Client: My target is a 3-hydroxyacyl-ACP dehydratase from Chitinophagaceae: MLQENILELVPQRPPFLMIDGVLASDDKKTVTSFIIKEDNILVKDGKFSEAGLIENIAQTAAARAGVTALRKNKPVAIGYIAAVQNLEIIALPEVNNTIHTEITADNEILNVLLISGTATCNGKLLAKCNMKIFIDQNKKPQT

My starting nanobody is: QVQLVESGGGLVQPGRSLRLSCAASGYSISFLVMAWYRQAPGKQRELVASIDLSSSTYYADSVKGRFTISRDNGKNTVYLQMNSLKPEDTAVYYCNVPSVNYWGQGTQVTVSS

Predicted complex (target, then binder):
């Protein structure tokens, strides 16, 4: 697990923070972990929701950008989900499980990042999708 | 560029209703969780309500049954219907995009006789 505090890597904050930490990040892939707590705002009927999985994947992409920015001594920029494509929800994980999410940086053109993301629990696929993320170079996270 | 513009606040008597609006521009809210927060003088901002892309909602206990959050993706707008208003609902109400931690400027709601 990387030593950086997740709050330094991503603009999201409780109660909408859906990743706990970055396990690995290299020039193509980033992996995060997240334990699903009973009181999580995107838990419904004891399970992490579709919205939760989408946010978890998107926040993993934000965490990648944050790691890259800190390693280059640059400020973290705000990214917006412009599109979610090819979404497949295989299962919604129950509370008290840990999910692992991997994103692959497929391409970056100007201010648009294209990623492929997968979330797993106990080695089993939960969800996968592609995302287009628009990077707003004119805005910084508000705290 | 993203902008959030809240409107609909004002001064009302206890027991009355207000409807707040949050118009978003610069991007679509269709894939996003949207939230309303409020901040009373001398207090921390608190989450009031949220709505996800499937229109599943969350409400703080203090407003449950009185407030309703809704979204209209065609108008790129989120609403907060506030019924049976009480003096303790007096606050600045903020629209928030949690996925980027971005906030509007806020609209004042004052509930007083």
């Amino acid at each position: 697990m990387l030593q950086e505090n997740i709050l330094e890597l991503v603009p999201q904050r409780p109660p909408f923070l859906m990743i706990d930490g970055v396990l690995a990040s290299d020039d193509k892939k980033t992996v995060t972990s997240f334990i699903i707590k009973e009181d999580n705002i995107l838990v419904k009927d004891g399970k992490f929701s579709e919205a939760g999985l989408i946010e978890n994947i998107a926040q993993t992409a934000a965490a990648r950008a944050g790691v890259t920015a800190l390693r280059k001594n640059k400020p973290v920029a705000i990214g917006y989900i412009a599109a979610v494509q090819n979404l497949e929800i295989i299962a919604l994980p129950e509370v008290n499980n840990t999910i692992h999410t991997e994103i692959t940086a497929d391409n970056e053109i100007l201010n648009v990042l294209l990623i492929s993301g997968t979330a797993t629990c106990n080695g089993k696929l939960l969800a996968k999708c592609n995302m287009k993320i628009f990077i707003d170079q004119n805005k910084k996270p508000q705290t | 560029q993203v902008q959030l513009v809240e409107s609909g606040g004002g001064l009302v008597q206890p027991g009355r209703s207000l409807r707040l609006s949050c118009a978003a521009s610069g991007y679509s809210i269709s894939f996003l969780v949207m939230a309303w927060y409020r901040q009373a003088p001398g207090k921390q901002r608190e989450l009031v309500a949220s709505i996800d892309l499937s229109s599943s909602t969350y409400y703080a206990d203090s407003v449950k049954g009185r407030f309703t959050i809704s979204r209209d993706n065609g108008k790129n707008t989120v609403y907060l219907q506030m019924n049976s208003l009480k003096p303790e609902d007096t606050a600045v109400y903020y629209c928030n995009v949690p996925s980027v931690n971005y906030w509007g400027q806020g609209t004042q709601v004052t509930v007083s006789s």

Where does it sit?

Consultant: Numbering each chain sequentially, binder Val33, Ala35, Leu47, Ser50 and Pro98 surround target Phe16, on a loop. Binder Val2, Tyr27 and Val100 meet target Tyr80, on a strand, while CDR2 rests against the target helix bearing Ala51 and Ile54. All structures and effects here are computed predictions, plausible but unconfirmed by measurement.

Client: Binder Ser99 in CDR3 makes a backbone hydrogen bond to target Gln12. Does Ser99 to Lys damage binding?

Consultant: It does; predicted binding suffers badly. No reliable pose emerges, perhaps because a long, charged side chain cannot fit where the backbone approaches so closely.

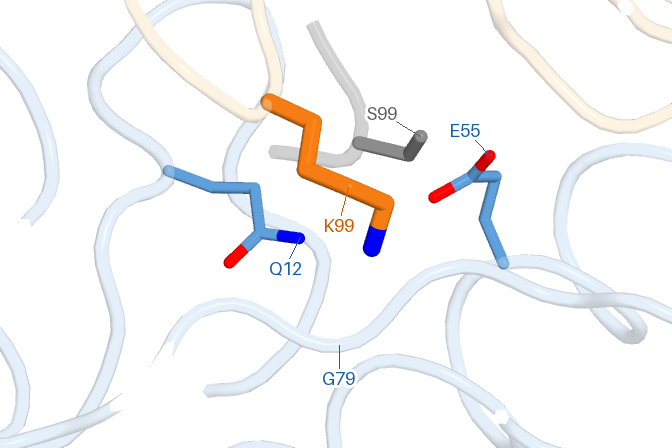
Ser99 to Lys, with the old side chain gray, the new one orange, and target Gln12, Glu55 and Gly79 blue. The close-ups each come from a single predicted structure, whose polar contacts are dashed; the text counts only contacts that most of the models share.

Client: Binder Asn101 hydrogen-bonds to the backbone of target Pro11 and Gln142. Would Asn101 to Glu improve on the incumbent, our best design so far?

Consultant: No, a predicted setback. Glu still touches Pro11 but loses both bonds, probably because its side chain cannot donate them. Binder Tyr102 and Trp103 also lose hydrogen bonds.

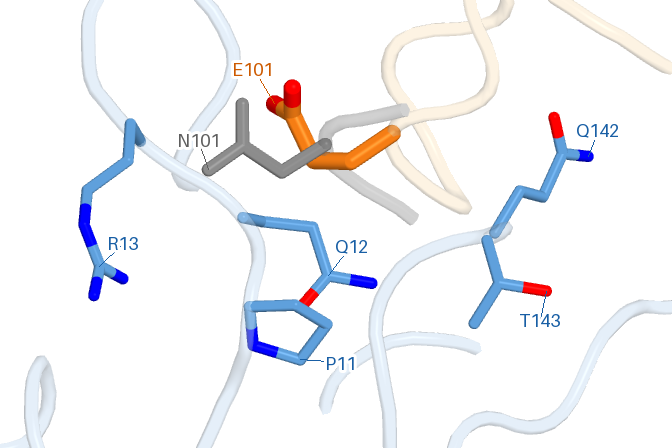
Asn101 to Glu, near target Pro11 and Gln142.

Client: Binder Leu32 in CDR1 grazes target Ile81. Should Leu32 to Asp enhance or reduce affinity?

Consultant: It is expected to reduce it. Asp lands near target Glu55, and the like charges probably repel.

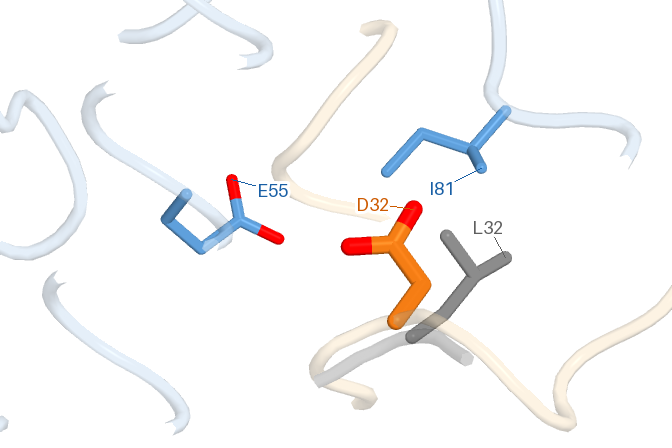
Leu32 to Asp, with target Glu55 and Ile81.

Client: Binder Ala35 touches target Phe16, and Ser99 bonds to target Gln12. Does Ala35 to Lys with Ser99 to Leu hurt?

Consultant: It does; modelled binding falls sharply, with no dependable pose. Either larger side chain could crowd the interface.

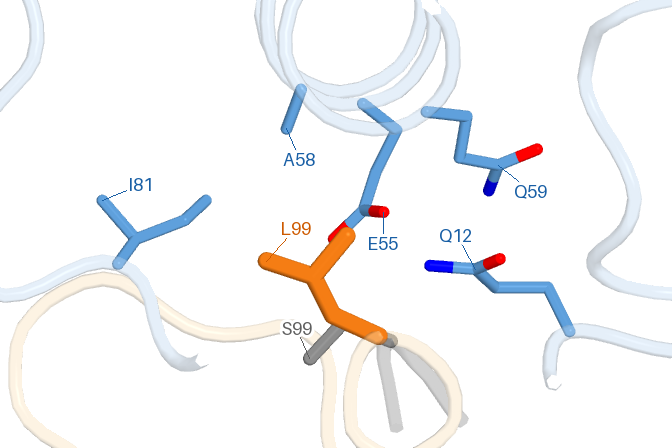
Ser99 to Leu, overlaid on the earlier pose near target Gln12, Glu55 and Gln59.

Client: Would Ser99 to Thr with Asn101 to Gly, at the contacts with target Gln12, Pro11 and Gln142, be an improvement?

Consultant: No, a computed setback. Thr keeps the Gln12 bond and reaches target Glu55, but Gly only brushes Gln142. Losing the Asn bonds may be the cost, though the replacements aren't separated.

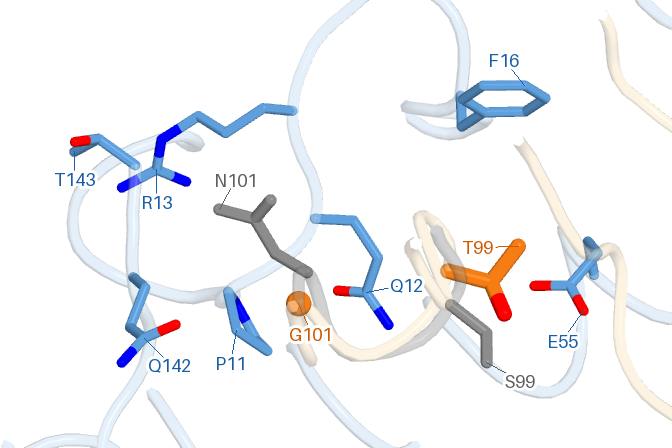
Ser99 to Thr and Asn101 to Gly, with target Pro11, Gln12, Glu55 and Gln142.

Client: Binder Ser56 skims target Lys44, and Val100 lies against target Ile78 and Tyr80. Which way does Ser56 to Tyr with Val100 to Glu move affinity?

Consultant: A large reduction is expected, and the variant has no convincing placement. Putting a charge against that hydrophobic patch is a plausible cause, though Tyr56 may contribute.

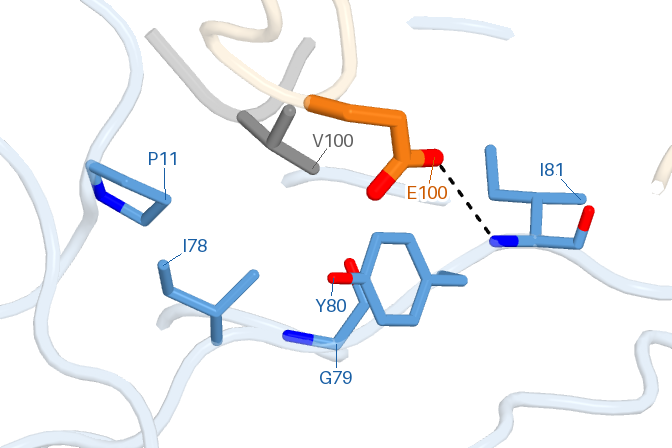
Val100 to Glu, beside target Ile78 and Tyr80.

Client: Binder Ser54 hardly reaches target Glu50. Does Ser54 to Leu, with Val100 to Ile at that same hydrophobic patch, damage binding?

Consultant: It doesn't; predicted binding improves greatly, and this becomes the incumbent. Leu54 settles against target Glu50 and Ala51, while Ile100 keeps target Ile78 and Tyr80. Extra nonpolar surface probably fills space at one or both sites.

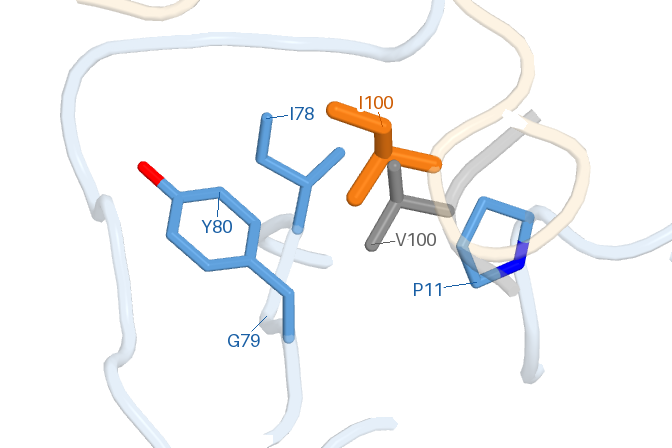
Val100 to Ile, beside target Ile78 and Tyr80.

Client: Binder Tyr27 meets target Tyr80, and Leu53 meets target Ala51 and Ile54. Would Tyr27 to Arg with Leu53 to Lys beat the incumbent?

Consultant: No, a major predicted setback, without a trustworthy pose. Both put charges into largely nonpolar contacts, which likely suits them poorly.

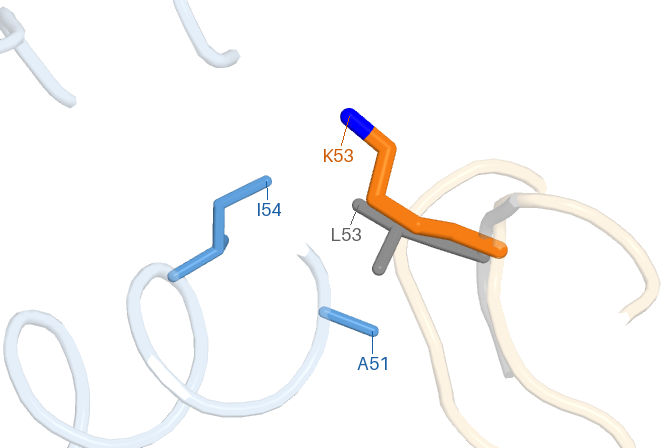
Leu53 to Lys, with target Ala51 and Ile54.

Client: Binder Leu32 lightly touches target Tyr80 and Ile81, and Asp52 contacts target Ala51. Is Leu32 to Phe with Asp52 to Leu enhancing or reducing?

Consultant: Expected to be strongly reducing. With no credible pose, contacts can't explain it, but added hydrophobicity alone seems insufficient.

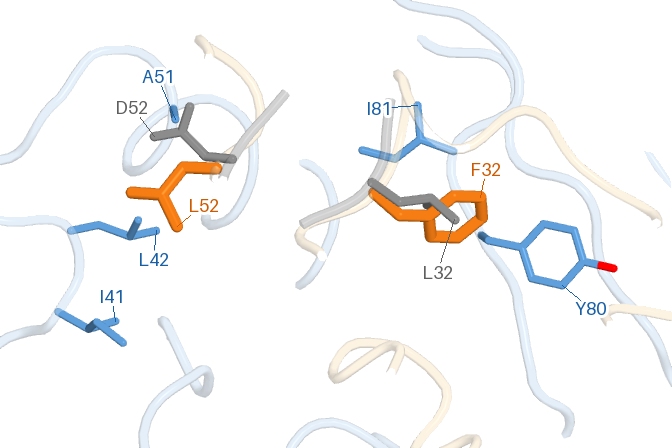
Asp52 to Leu and Leu32 to Phe, overlaid on the earlier pose near target Ala51, Tyr80 and Ile81.

Client: Binder Ser50 touches target Phe16, and Tyr102 now lies against target Pro141 and Gln142. Does Ser50 to Arg with Tyr102 to Arg harm binding?

Consultant: It does; computed binding suffers severely, and the placement is uncertain. Arg50 may crowd Phe16, or the Tyr102 ring may be missed.

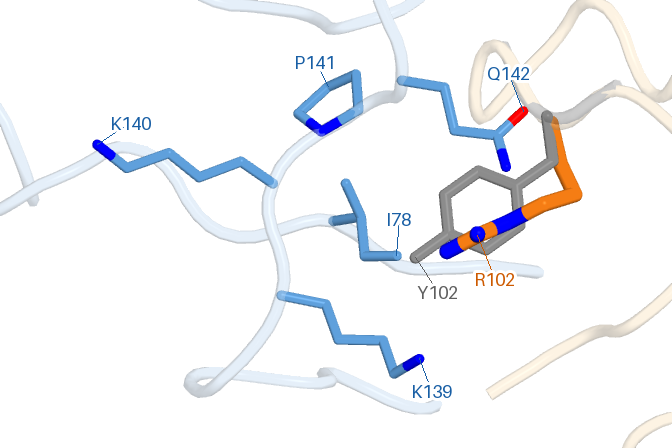
Tyr102 to Arg, overlaid on the earlier pose near target Lys139, Pro141 and Gln142.

Client: Binder Val33 contacts target Phe16 and Glu55, while Leu32 still just grazes the strand. Would Leu32 to Met with Val33 to Arg improve our hit?

Consultant: Yes, a predicted improvement, and both are carried forward. Met32 rests on target Tyr80, and Arg33 keeps its contacts while adding a salt bridge to Glu55. Charge pairing and flexible packing may together outweigh binder Ala35 and Tyr37 leaving Phe16.

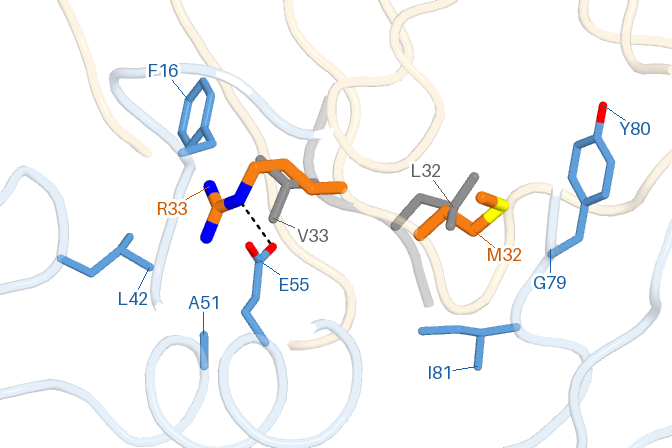
Val33 to Arg and Leu32 to Met, with target Phe16, Glu55 and Tyr80.

Client: Binder Asn101 now touches target Pro11, and Tyr102 target Gln142. Does Asn101 to Ser with Tyr102 to Arg raise or lower affinity?

Consultant: It is expected to lower it greatly. Ser bonds to the Gln142 backbone and Arg still touches that residue, while binder Leu54 loses target Ala51. These modest shifts don't explain so large a drop.

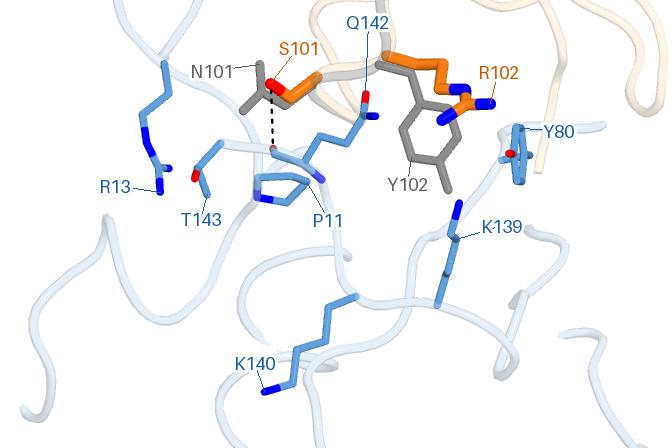
Asn101 to Ser and Tyr102 to Arg, near target Pro11, Lys139 and Gln142.

Client: Binder Phe31 covers target Ile81 through Val84, and Ser50 adjoins target Phe16. Does Phe31 to Tyr with Ser50 to Tyr damage binding?

Consultant: It does, heavily, in the prediction. Tyr31 keeps the strand contacts and Tyr50 adds target Ile41 and Leu42, but binder Val2 loses its backbone bond to target Tyr80, and Asn101 leaves target Pro11. The added bulk may shift the binder, or a hydroxyl may be costly to bury.

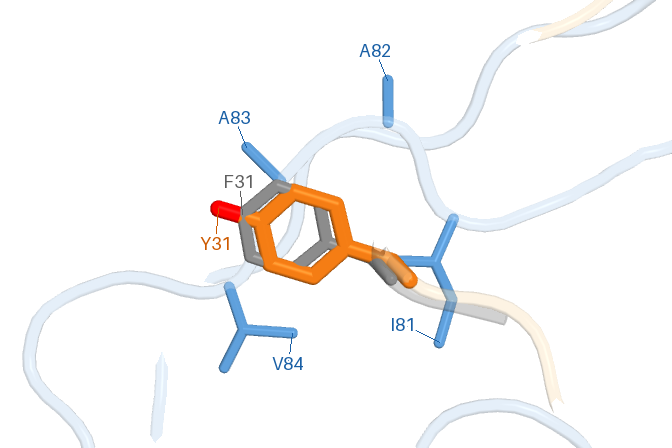
Phe31 to Tyr, along target Ile81 through Val84.

Client: Binder Met32 leans on target Tyr80, and Pro98 on target Phe16. Would Met32 to Asn with Pro98 to Ala be a better choice?

Consultant: No, it is modelled as a lateral change, so the incumbent stays. Ala keeps Phe16 and Asn bonds to the backbone of target Ile81. Any gain may be offset by binder Val2 leaving Tyr80 and Tyr27 leaving target Phe134.

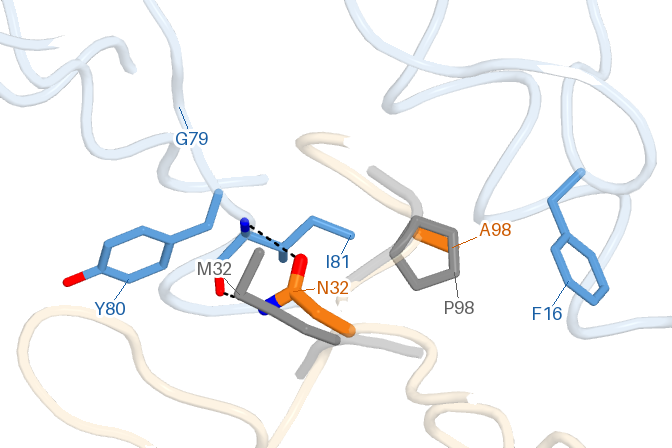
Met32 to Asn and Pro98 to Ala, with target Phe16, Tyr80 and Ile81.

Client: Binder Leu54 sits against target Ala51. Is Leu54 to Arg enhancing or reducing?

Consultant: Expected to be neither, so Leu stays. Arg forms a salt bridge with target Glu50 and touches target Leu87, while binder Asp52 loses Ala51. The trade appears even.

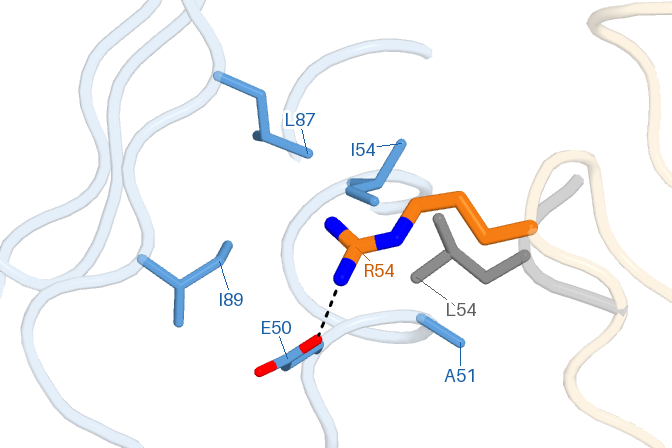
Leu54 to Arg, near target Glu50, Ala51 and Leu87.

Client: Does Phe31 to Arg with Pro98 to Ser, at the contacts with the target's Ile81 strand and Phe16, weaken binding?

Consultant: It does; predicted binding drops steeply, leaving no clear pose. Losing the aromatic cover over the nonpolar strand is a likely cause, though Ser98 may share the blame.

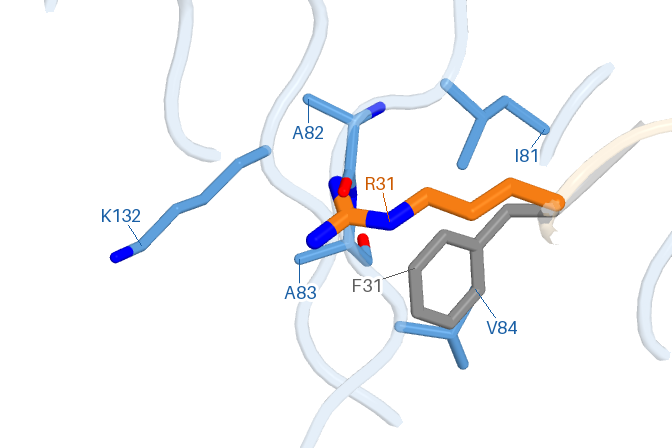
Phe31 to Arg, overlaid on the earlier pose by target Ile81 through Val84 and Lys132.

Client: Would Pro98 to Ala alone, at that contact with target Phe16, improve on the incumbent?

Consultant: Yes, a computed improvement, and it is kept. Ala still touches Phe16 and binder Asn101 loses target Pro11, so contacts don't explain the gain; removing proline may relax CDR3. This also suggests that Asn32 cancels the benefit in the paired variant.

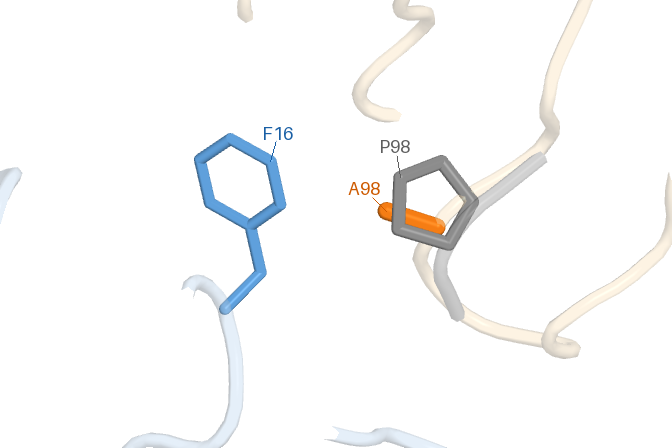
Pro98 to Ala, beside target Phe16.

Client: Which design is best overall?

Consultant: The one combining Leu32 to Met, Val33 to Arg, Ser54 to Leu, Pro98 to Ala and Val100 to Ile. It has a confidently modelled interface and is predicted to bind far better than the start: QVQLVESGGGLVQPGRSLRLSCAASGYSISFMRMAWYRQAPGKQRELVASIDLLSSTYYADSVKGRFTISRDNGKNTVYLQMNSLKPEDTAVYYCNVASINYWGQGTQVTVSS

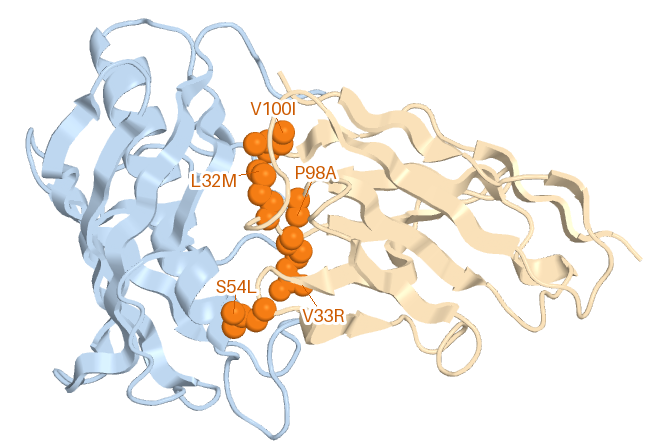
The final complex, with the target pale blue, the binder pale orange and the changed side chains as orange spheres.

Client: So what does this target want from a binder?

Consultant: The predictions favor aromatic and nonpolar cover for the target strand from Ile78 to Val84, supplied by binder Tyr27, Phe31, Met32 and Ile100. Against the target helix they favor Leu53 and Leu54, with Arg equally acceptable at 54. Around target Phe16 they favor small residues at binder 35, 50 and 98, alongside Arg33 pairing with target Glu55. They also support keeping binder Ser99, Asn101 and Tyr102.

They argue against acidic residues at binder 32 or 101 and long side chains at 99. Less certainly, because those replacements come in pairs, they disfavor bulk at 35 or 50 and charge at 27, 31, 53, 100 or 102.